The target is a peptidase S24/S26A/S26B/S26C domain-containing protein from Flavonifractor: MSKPVSPLEREILSGNPVVTMTSGDSMEPLLFDHDTRVVIRRAEGPLKRGDLPVYRRPSGQFVMHRVVRVGKNCYYTRGDNRYGTERVPQEWMLGVVTEIYRKERHFPVTDWRYRLYVALWGGLYPIRYLVHRGKAWIRKVR

The starting binder is a nanobody of 114 residues: QVQLVESGGGLVQVGGSLRLSCVVSGSISSFDLIGWYRQAPGKRREMVADIFNDGGINYAGSVKGRFTISRDNAKKTSYLQMNNVKPEDTGVYYCRLISYGDYWGQGTQVTVSS

The predicted pose of the binder on its target:
């Protein structure tokens, strides 16, 4: 890591669980800006498709995006509300979300309703991408 | 080595009130959250209320407006004030702390009788 270690990064790398509020709209409709909180833990093994890691880019930016494909010594991630995929070296990974506090609900990532969301939202990506492309095309014509 | 001890559970009549306490012992410097969870027989453990280190509070929808969570930092104690209790509030209430670890108390039984 080429940048100073933040307090958040230090706690996760020490193996301590961390609770933090999420920001931005890249993980909508699951995580909402300044509302949703997550529990992050250091990963105990290789991440798998559907996991929600936290990683730090060389720029120092923290990112929380879903693993959509596992590569050799890397992961491919995409925000739930995004259409672009990022190749993420495994060395950038800090931890993984294990629990979500959303509105008046709390659930672990092992909850079947959450796992269904992950499966369906991810599986519907091609359709969401085409709708996105269609909206952009309509804006151009109009 | 952190320990959580719940107290204040017991039998309470429908519509009544009960105050639960959770005393944290051991060495902690701060916490990310402290809160209350409950488990009825045959059901999964569920959140009741949490207070986060940024001051935010989250209540389960089933208890919002009836229960109040608070904390006394000097005593390292969290309180759950349960008002207007209902039969569905019956269960074992657990205190939880995230602070350099994820800690749970042994639980205290709350039974709401009609």
């Amino acid at each position: 890591m080429s940048k100073p270690v933040s307090p958040l990064e230090r706690e996760i790398l020490s193996g301590n669980p961390v609770v933090t509020m999420t920001s931005g709209d890249s993980m909508e409709p699951l995580l909402f800006d300044h509302d949703t909180r997550v529990v992050i833990r250091r990963a105990e093994g290789p991440l798998k498709r559907g996991d929600l890691p936290v990683y730090r880019r060389p720029s120092g930016q923290f990112v929380m995006h879903r693993v959509v494909r596992v590569g050799k010594n890397c992961y491919y991630t995409r925000g739930d509300n995004r259409y672009g995929t990022e190749r993420v070296p495994q060395e950038w990974m800090l931890g993984v979300v294990t629990e979500i506090y959303r509105k008046e609900r709390h659930f672990p990532v092992t909850d079947w309703r959450y796992r269904l969301y992950v499966a369906l939202w991810g599986g519907l990506y091609p359709i969401r991408y085409l709708v996105h492309r269609g909206k952009a095309w309509i804006r151009k014509v109009r | 080595q952190v320990q959580l001890v719940e107290s204040g559970g017991g039998l309470v009549q429908v519509g009544g009130s009960l105050r639960l306490s959770c005393v944290v012992s051991g060495s902690i410097s701060s916490f990310d959250l402290i809160g209350w969870y409950r488990q009825a027989p045959g059901k999964r453990r569920e959140m009741v209320a949490d207070i986060f280190n940024d001051g935010g509070i989250n209540y389960a929808g089933s208890v919002k407006g009836r229960f109040t969570i608070s904390r006394d930092n000097a005593k390292k104690t969290s309180y759950l004030q349960m008002n207007n209790v209902k039969p569905e509030d019956t269960g074992v209430y657990y205190c939880r702390l995230i602070s350099y670890g994820d800690y749970w108390g042994q639980g205290t039984q709350v039974t709401v009788s009609s």

The site lies mostly on target strands carrying Val19, Arg37, Arg41, Glu99 and Tyr101, along with loops around Pro17 and Lys103. The nanobody meets it with all three binding loops (CDRs) and part of its framework. Residues are numbered sequentially, not by an antibody scheme. Every structure and outcome here is computed, and none is measured.

## Two changes in CDR2

What do F52Y and N58D do together? The binder's Phe52 rests against target Val19, Arg37 and Tyr101, while its Asn58 hydrogen-bonds to the backbone of target Lys103.

Predicted affinity decreases sharply, and the candidate cannot be placed reliably on the target. The added hydroxyl may crowd a snug spot, or the new charge may be unwelcome, but the two effects cannot be separated.

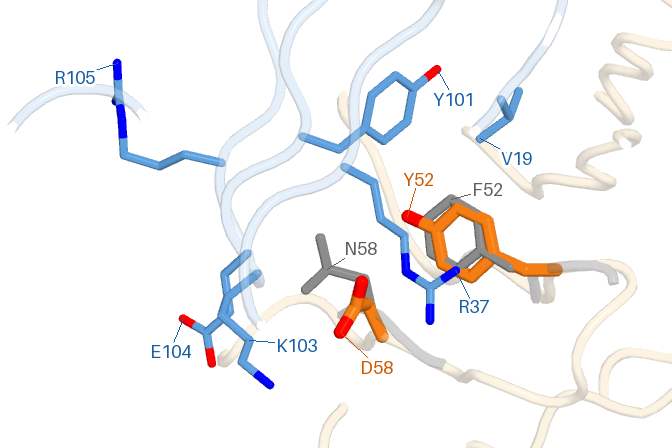
F52Y and N58D, with old side chains in gray, new ones in orange, and target residues including Val19, Arg37, Tyr101 and Lys103 in blue. In every panel, a dashed line is a polar contact in that particular model; a bond that most other predictions lack is treated as absent in the text.

## Two changes in CDR3

How does the binder respond to R96V with Y100L? Its Arg96 forms a salt bridge with target Glu99 and a hydrogen bond with Tyr101, though it lies near the target's positive Arg41. Its Tyr100 leans on target Glu11.

This candidate is far inferior to the starting design by the score, and its binding position is uncertain. Valine can make neither of arginine's polar bonds, a plausible cost, although the leucine may share the blame.

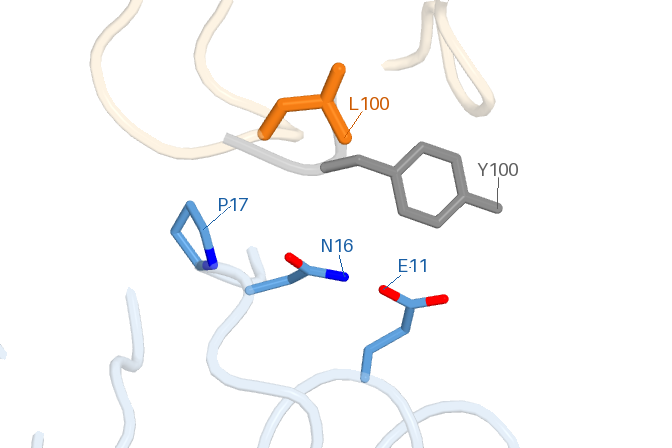
Y100L, overlaid on the starting design's pose, with target Glu11, Asn16 and Pro17.

## A longer acid at 32

Does D32E make a difference? Asp32, in the binder's CDR1, touches target Val19 and hydrogen-bonds to its backbone.

The change is predicted to strengthen binding greatly, and this candidate becomes the current lead. Glu32 keeps both interactions and also reaches target Val18. Its extra methylene group probably lets it lie along more of the strand.

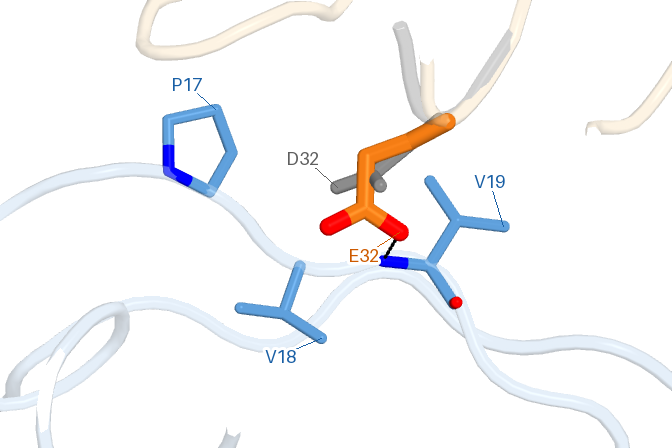
D32E beside target Pro17, Val18 and Val19.

## Serine at 100

With D32E carried forward, what does Y100S do? It removes the binder's aromatic ring that lies against Glu11, on a target helix.

Predicted affinity is about the same, so the current lead stays. Ser100 only grazes target Glu11 and Asn16, which suggests that the ring's contact contributes little.

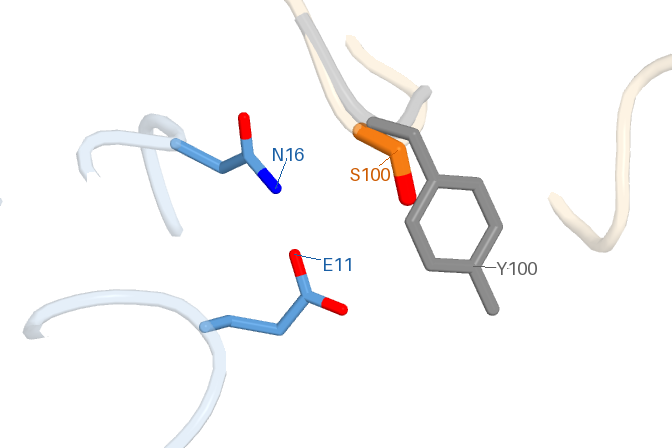
Y100S with target Glu11 and Asn16.

## An isomer at 33

What happens when L33I moves a side-chain branch? The binder's Leu33, in CDR1, sits against target Val19 and Tyr101.

The change is expected to hurt badly, and no dependable complex emerges. Isoleucine is about as large and hydrophobic as leucine, so shape is the likely issue: branching next to the backbone may spoil the fit.

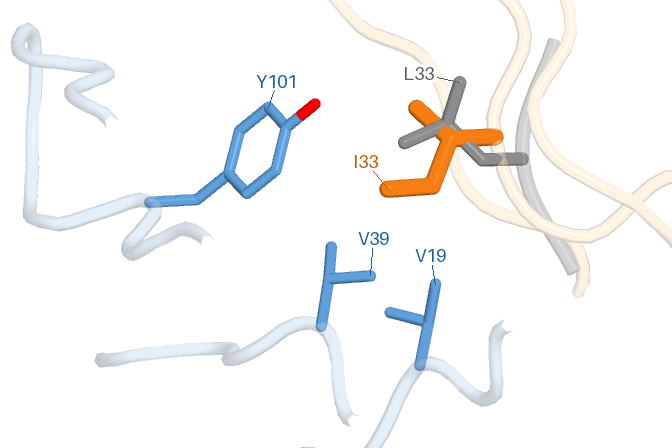
L33I among target Val19, Val39 and Tyr101.

## A side chain at 101

How does G101V fare? The binder's Gly101, in CDR3, makes only glancing contact with target Asn16 and Pro17.

It is far inferior to the current lead by the score, with no clear placement on the target. There may be too little room for valine, or the loop may need a backbone shape that glycine adopts more easily.

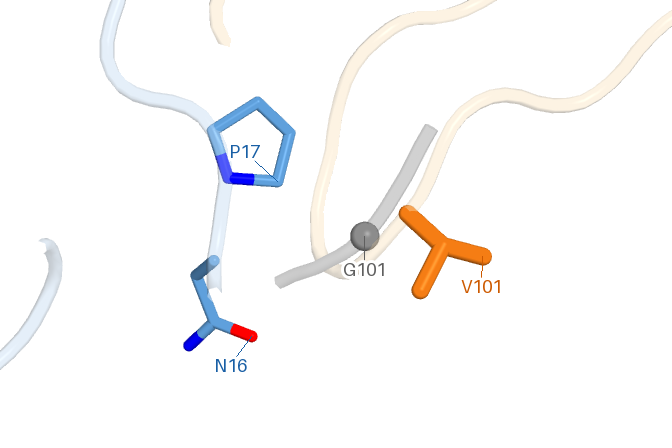
G101V next to target Asn16 and Pro17.

## Phenylalanine at 50

What comes of trading a charge for a ring with D50F? Asp50, in the binder's CDR2, lies against target Tyr101.

Predicted affinity decreases steeply. Phe50 still touches that tyrosine, but nearby framework contacts shift: the binder's Met47 leaves target Tyr101 and meets Glu104, and its Tyr37 gains a hydrogen bond to target His106. The bulky ring seems to disturb more useful packing than it adds.

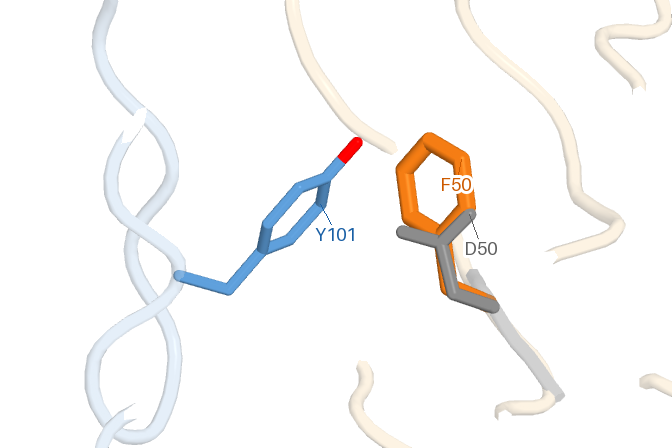
D50F with target Tyr101.

## Leucine at 102

Is D102L a gain or a loss? The binder's Asp102 has mixed surroundings, forming a salt bridge with target Arg41 while sitting near the target's negative Glu99.

The change is predicted to weaken binding considerably. Leu102 only brushes target Pro17 and Arg41. The binder's Glu32 also loses its hold on target Val18 and Val19, although its Asp50 and Asn58 gain contacts with target Tyr101. The salt bridge is probably worth more than relief from the neighboring negative charge.

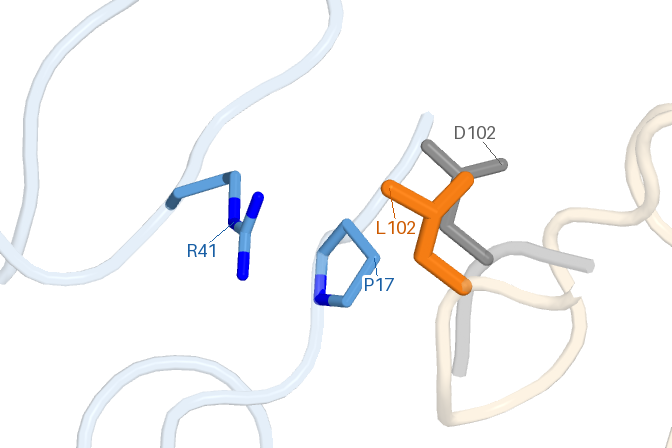
D102L near target Pro17 and Arg41.

## Charges at 52 and 100

What if F52E and Y100K replace two rings with charges? The binder's Phe52 contacts target Val19, Arg37 and Tyr101, and its Tyr100 contacts target Glu11.

Together they are expected to hurt a great deal, and the complex is too uncertain to read. Glutamate could in principle pair with target Arg37, but it is probably a poor substitute for a broad nonpolar ring. The lysine's share in the result is unknown.

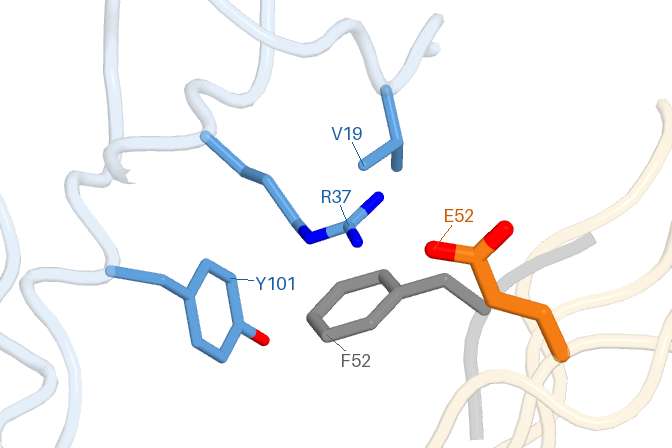
F52E, overlaid on the current lead's pose, with target Val19, Arg37 and Tyr101.

## Proline at 98

What does I98P do to CDR3? In the current lead, Ile98 nestles against target Pro17 and Val19.

By the score this candidate is far inferior, and it finds no convincing binding position. Proline shortens the hydrophobic reach, restricts the backbone and removes an amide hydrogen, any of which could unsettle the loop.

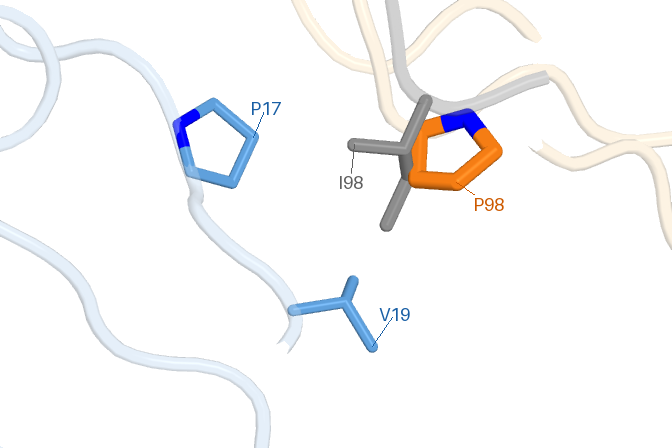
I98P, laid onto the current lead's pose, with target Pro17 and Val19.

## Glutamine at 59

Does Y59Q shift the balance? The binder's Tyr59, in CDR2, just skims target Glu104.

The candidate is about level with the current lead by the score and is not carried forward. Gln59 makes the same faint contact, as suits a peripheral position. The binder's Glu32 loses its hydrogen bond to the backbone of target Val19, hinting that this bond alone is not decisive.

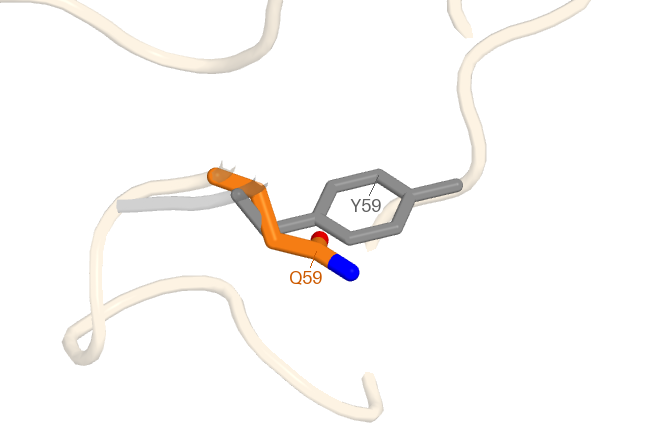
Y59Q, with no target residue close enough to be drawn.

## Proline at 52

How does CDR2 take F52P? This time the binder's Phe52, with its contacts to target Val19, Arg37 and Tyr101, is changed alone.

Predicted affinity decreases dramatically, leaving no trustworthy arrangement to inspect. The result fits an important packing role for the ring, though proline could also distort the loop.

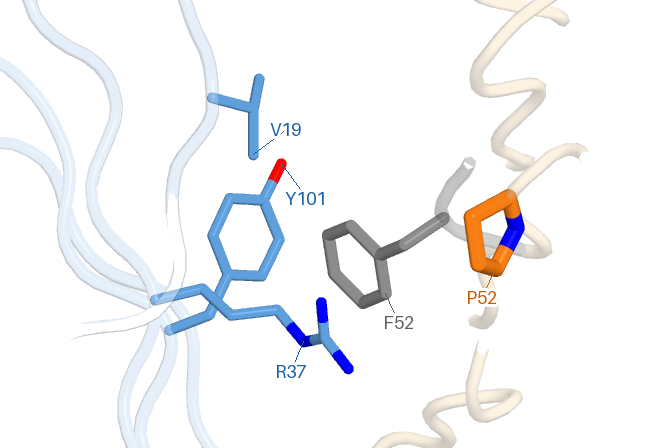
F52P, superimposed on the current lead's pose, with target Val19, Arg37 and Tyr101.

## Tyrosine at 50

What does D50Y bring? It puts a hydroxyl-bearing ring where the binder's Asp50 meets target Tyr101.

It is predicted to weaken binding, though less severely than D50F. Tyr50 keeps the contact and adds a hydrogen bond to the backbone of target Lys103. The binder's Met47 and Asn58 pick up target Glu104 and Lys103, respectively, but its Leu33, Tyr37 and Met47 lose their packing against target Val19, His106 and Tyr101. The new bond may partly offset the cost of a bulky ring.

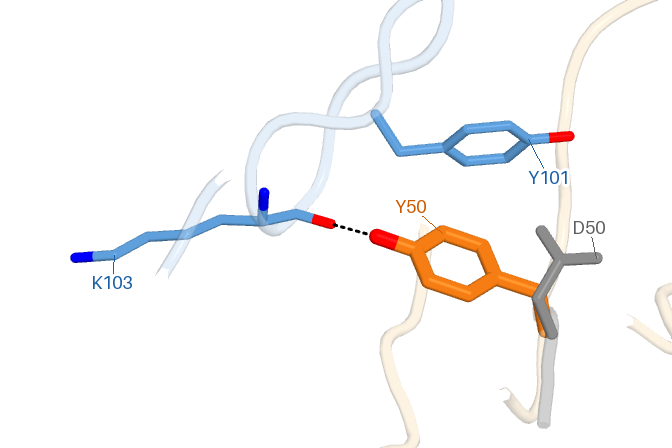
D50Y with target Tyr101 and Lys103.

## Hydroxyls at 50 and 101

What happens when D50Y is paired with G101S? In the current lead, Asp50 touches target Tyr101, and Gly101 lies just within reach of target Asn16 and Pro17.

The pair is far inferior by the score. Tyr50 makes the same contacts as it does alone, and Ser101 scarcely meets target Pro17. In the binder's CDR1, Glu32 loses target Val18 and its bond to the Val19 backbone, while Leu33 parts from Val19. Since D50Y alone costs less, serine appears to add harm, again pointing to a preference for glycine.

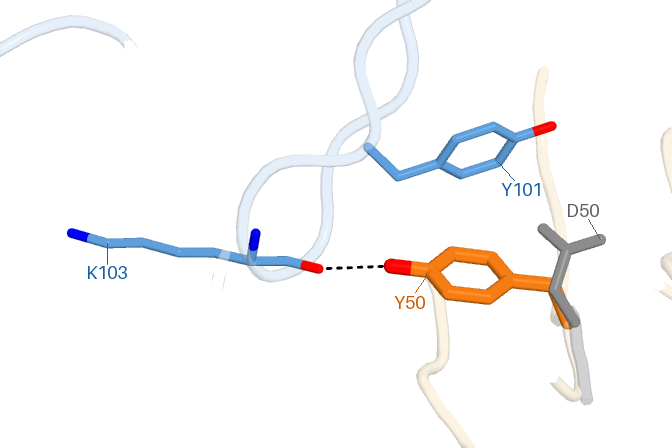
D50Y in the paired candidate, with target Tyr101 and Lys103.

## Nonpolar residues at 32 and 102

Where do E32I and D102L take the design? The binder's Glu32 lies along target Val18 and Val19 and bonds to the latter's backbone. Its Asp102 pairs with target Arg41, close to Glu99.

These changes are expected to hurt substantially, and the binder has no reliable placement. D102L is already very costly alone, so this says little about Ile32, except that it does not rescue the design.

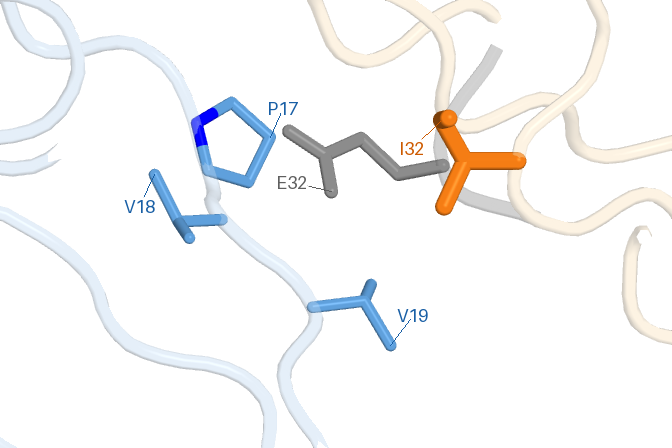
E32I beside target Pro17, Val18 and Val19.

## Isoleucine at 100

What about Y100I? It puts a branched hydrophobic side chain where the binder's Tyr100 rests on target Glu11.

Predicted affinity decreases markedly, and the modelled complex is uncertain. Losing the ring does not explain this, because serine is tolerated. Isoleucine's branching may strain the loop, or its nonpolar surface may suit the polar surroundings poorly.

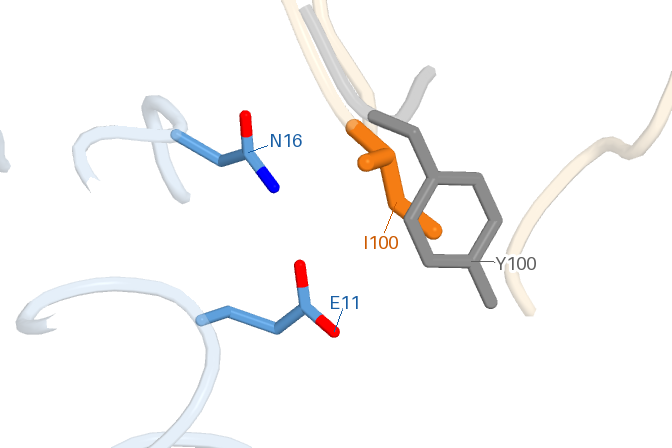
Y100I with target Glu11 and Asn16.

## Changes at 32 and 58

How do E32Q and N58I work together? The binder's Glu32 contacts target Val18 and Val19 and bonds to the Val19 backbone, while its Asn58 bonds to the backbone of target Lys103.

Predicted affinity increases, and this candidate becomes the current lead. Gln32 keeps glutamate's contacts and adds a hydrogen bond to the backbone of target Pro17. Ile58 gives up asparagine's bond and only brushes target Arg37, Tyr101, Lys103 and Glu104, while the binder's Leu33 loses target Val19. An amide can donate a hydrogen bond to a backbone carbonyl, which a charged carboxylate cannot. That may explain the gain, but neither change is tested alone.

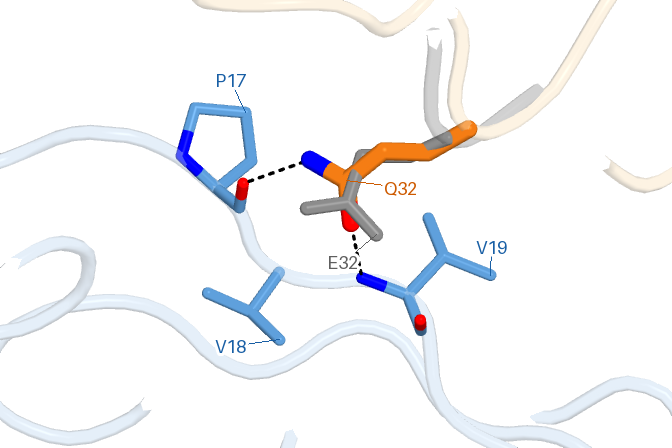
E32Q beside target Pro17, Val18 and Val19.

## What this target wants

The best design carries D32Q and N58I relative to the start, and is far superior to it by the score, with a confidently predicted interface.

Its sequence is: QVQLVESGGGLVQVGGSLRLSCVVSGSISSFQLIGWYRQAPGKRREMVADIFNDGGIIYAGSVKGRFTISRDNAKKTSYLQMNNVKPEDTGVYYCRLISYGDYWGQGTQVTVSS

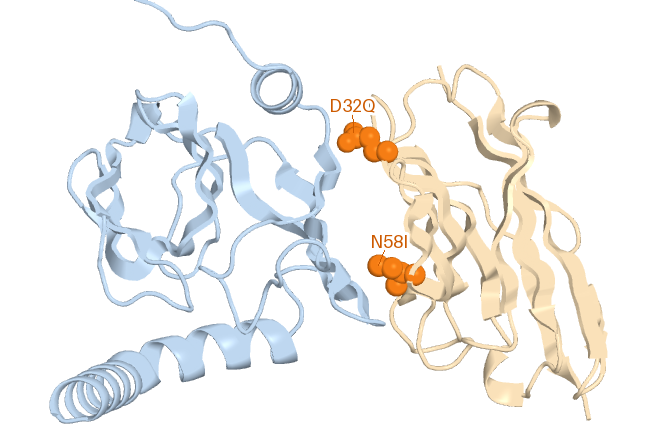
The final complex, with the target in pale blue, the binder in pale orange, and the side chains changed by D32Q and N58I as orange spheres.

The predictions favor a long, polar side chain at binder position 32, able to lie along target Val18 and Val19 and hydrogen-bond to the nearby backbone. Glutamate improves on aspartate, and glutamine together with Ile58 does better still.

They also favor preserving the packing around target Val19 and Tyr101, supplied by the binder's aromatic Phe52, hydrophobic Leu33 and Ile98, compact Asp50, and framework Tyr37 and Met47. Around that patch, the modelled charges complement each other: binder Asp54, Lys64, Arg96 and Asp102 pair with target Arg37, Glu104, Glu99 and Arg41, respectively. Of these, only Asp102 is changed alone, and the result supports keeping its acid.

The changes the predictions disfavor are rings at binder position 50, proline at 52 or 98, isoleucine at 33 or 100, leucine at 102, and replacing Gly101. Serine at 100 and glutamine at 59 are tolerated without predicted gain. Overall, they favor leaving the central packing intact and fitting the binder more closely to the target's stretch from Pro17 to Val19.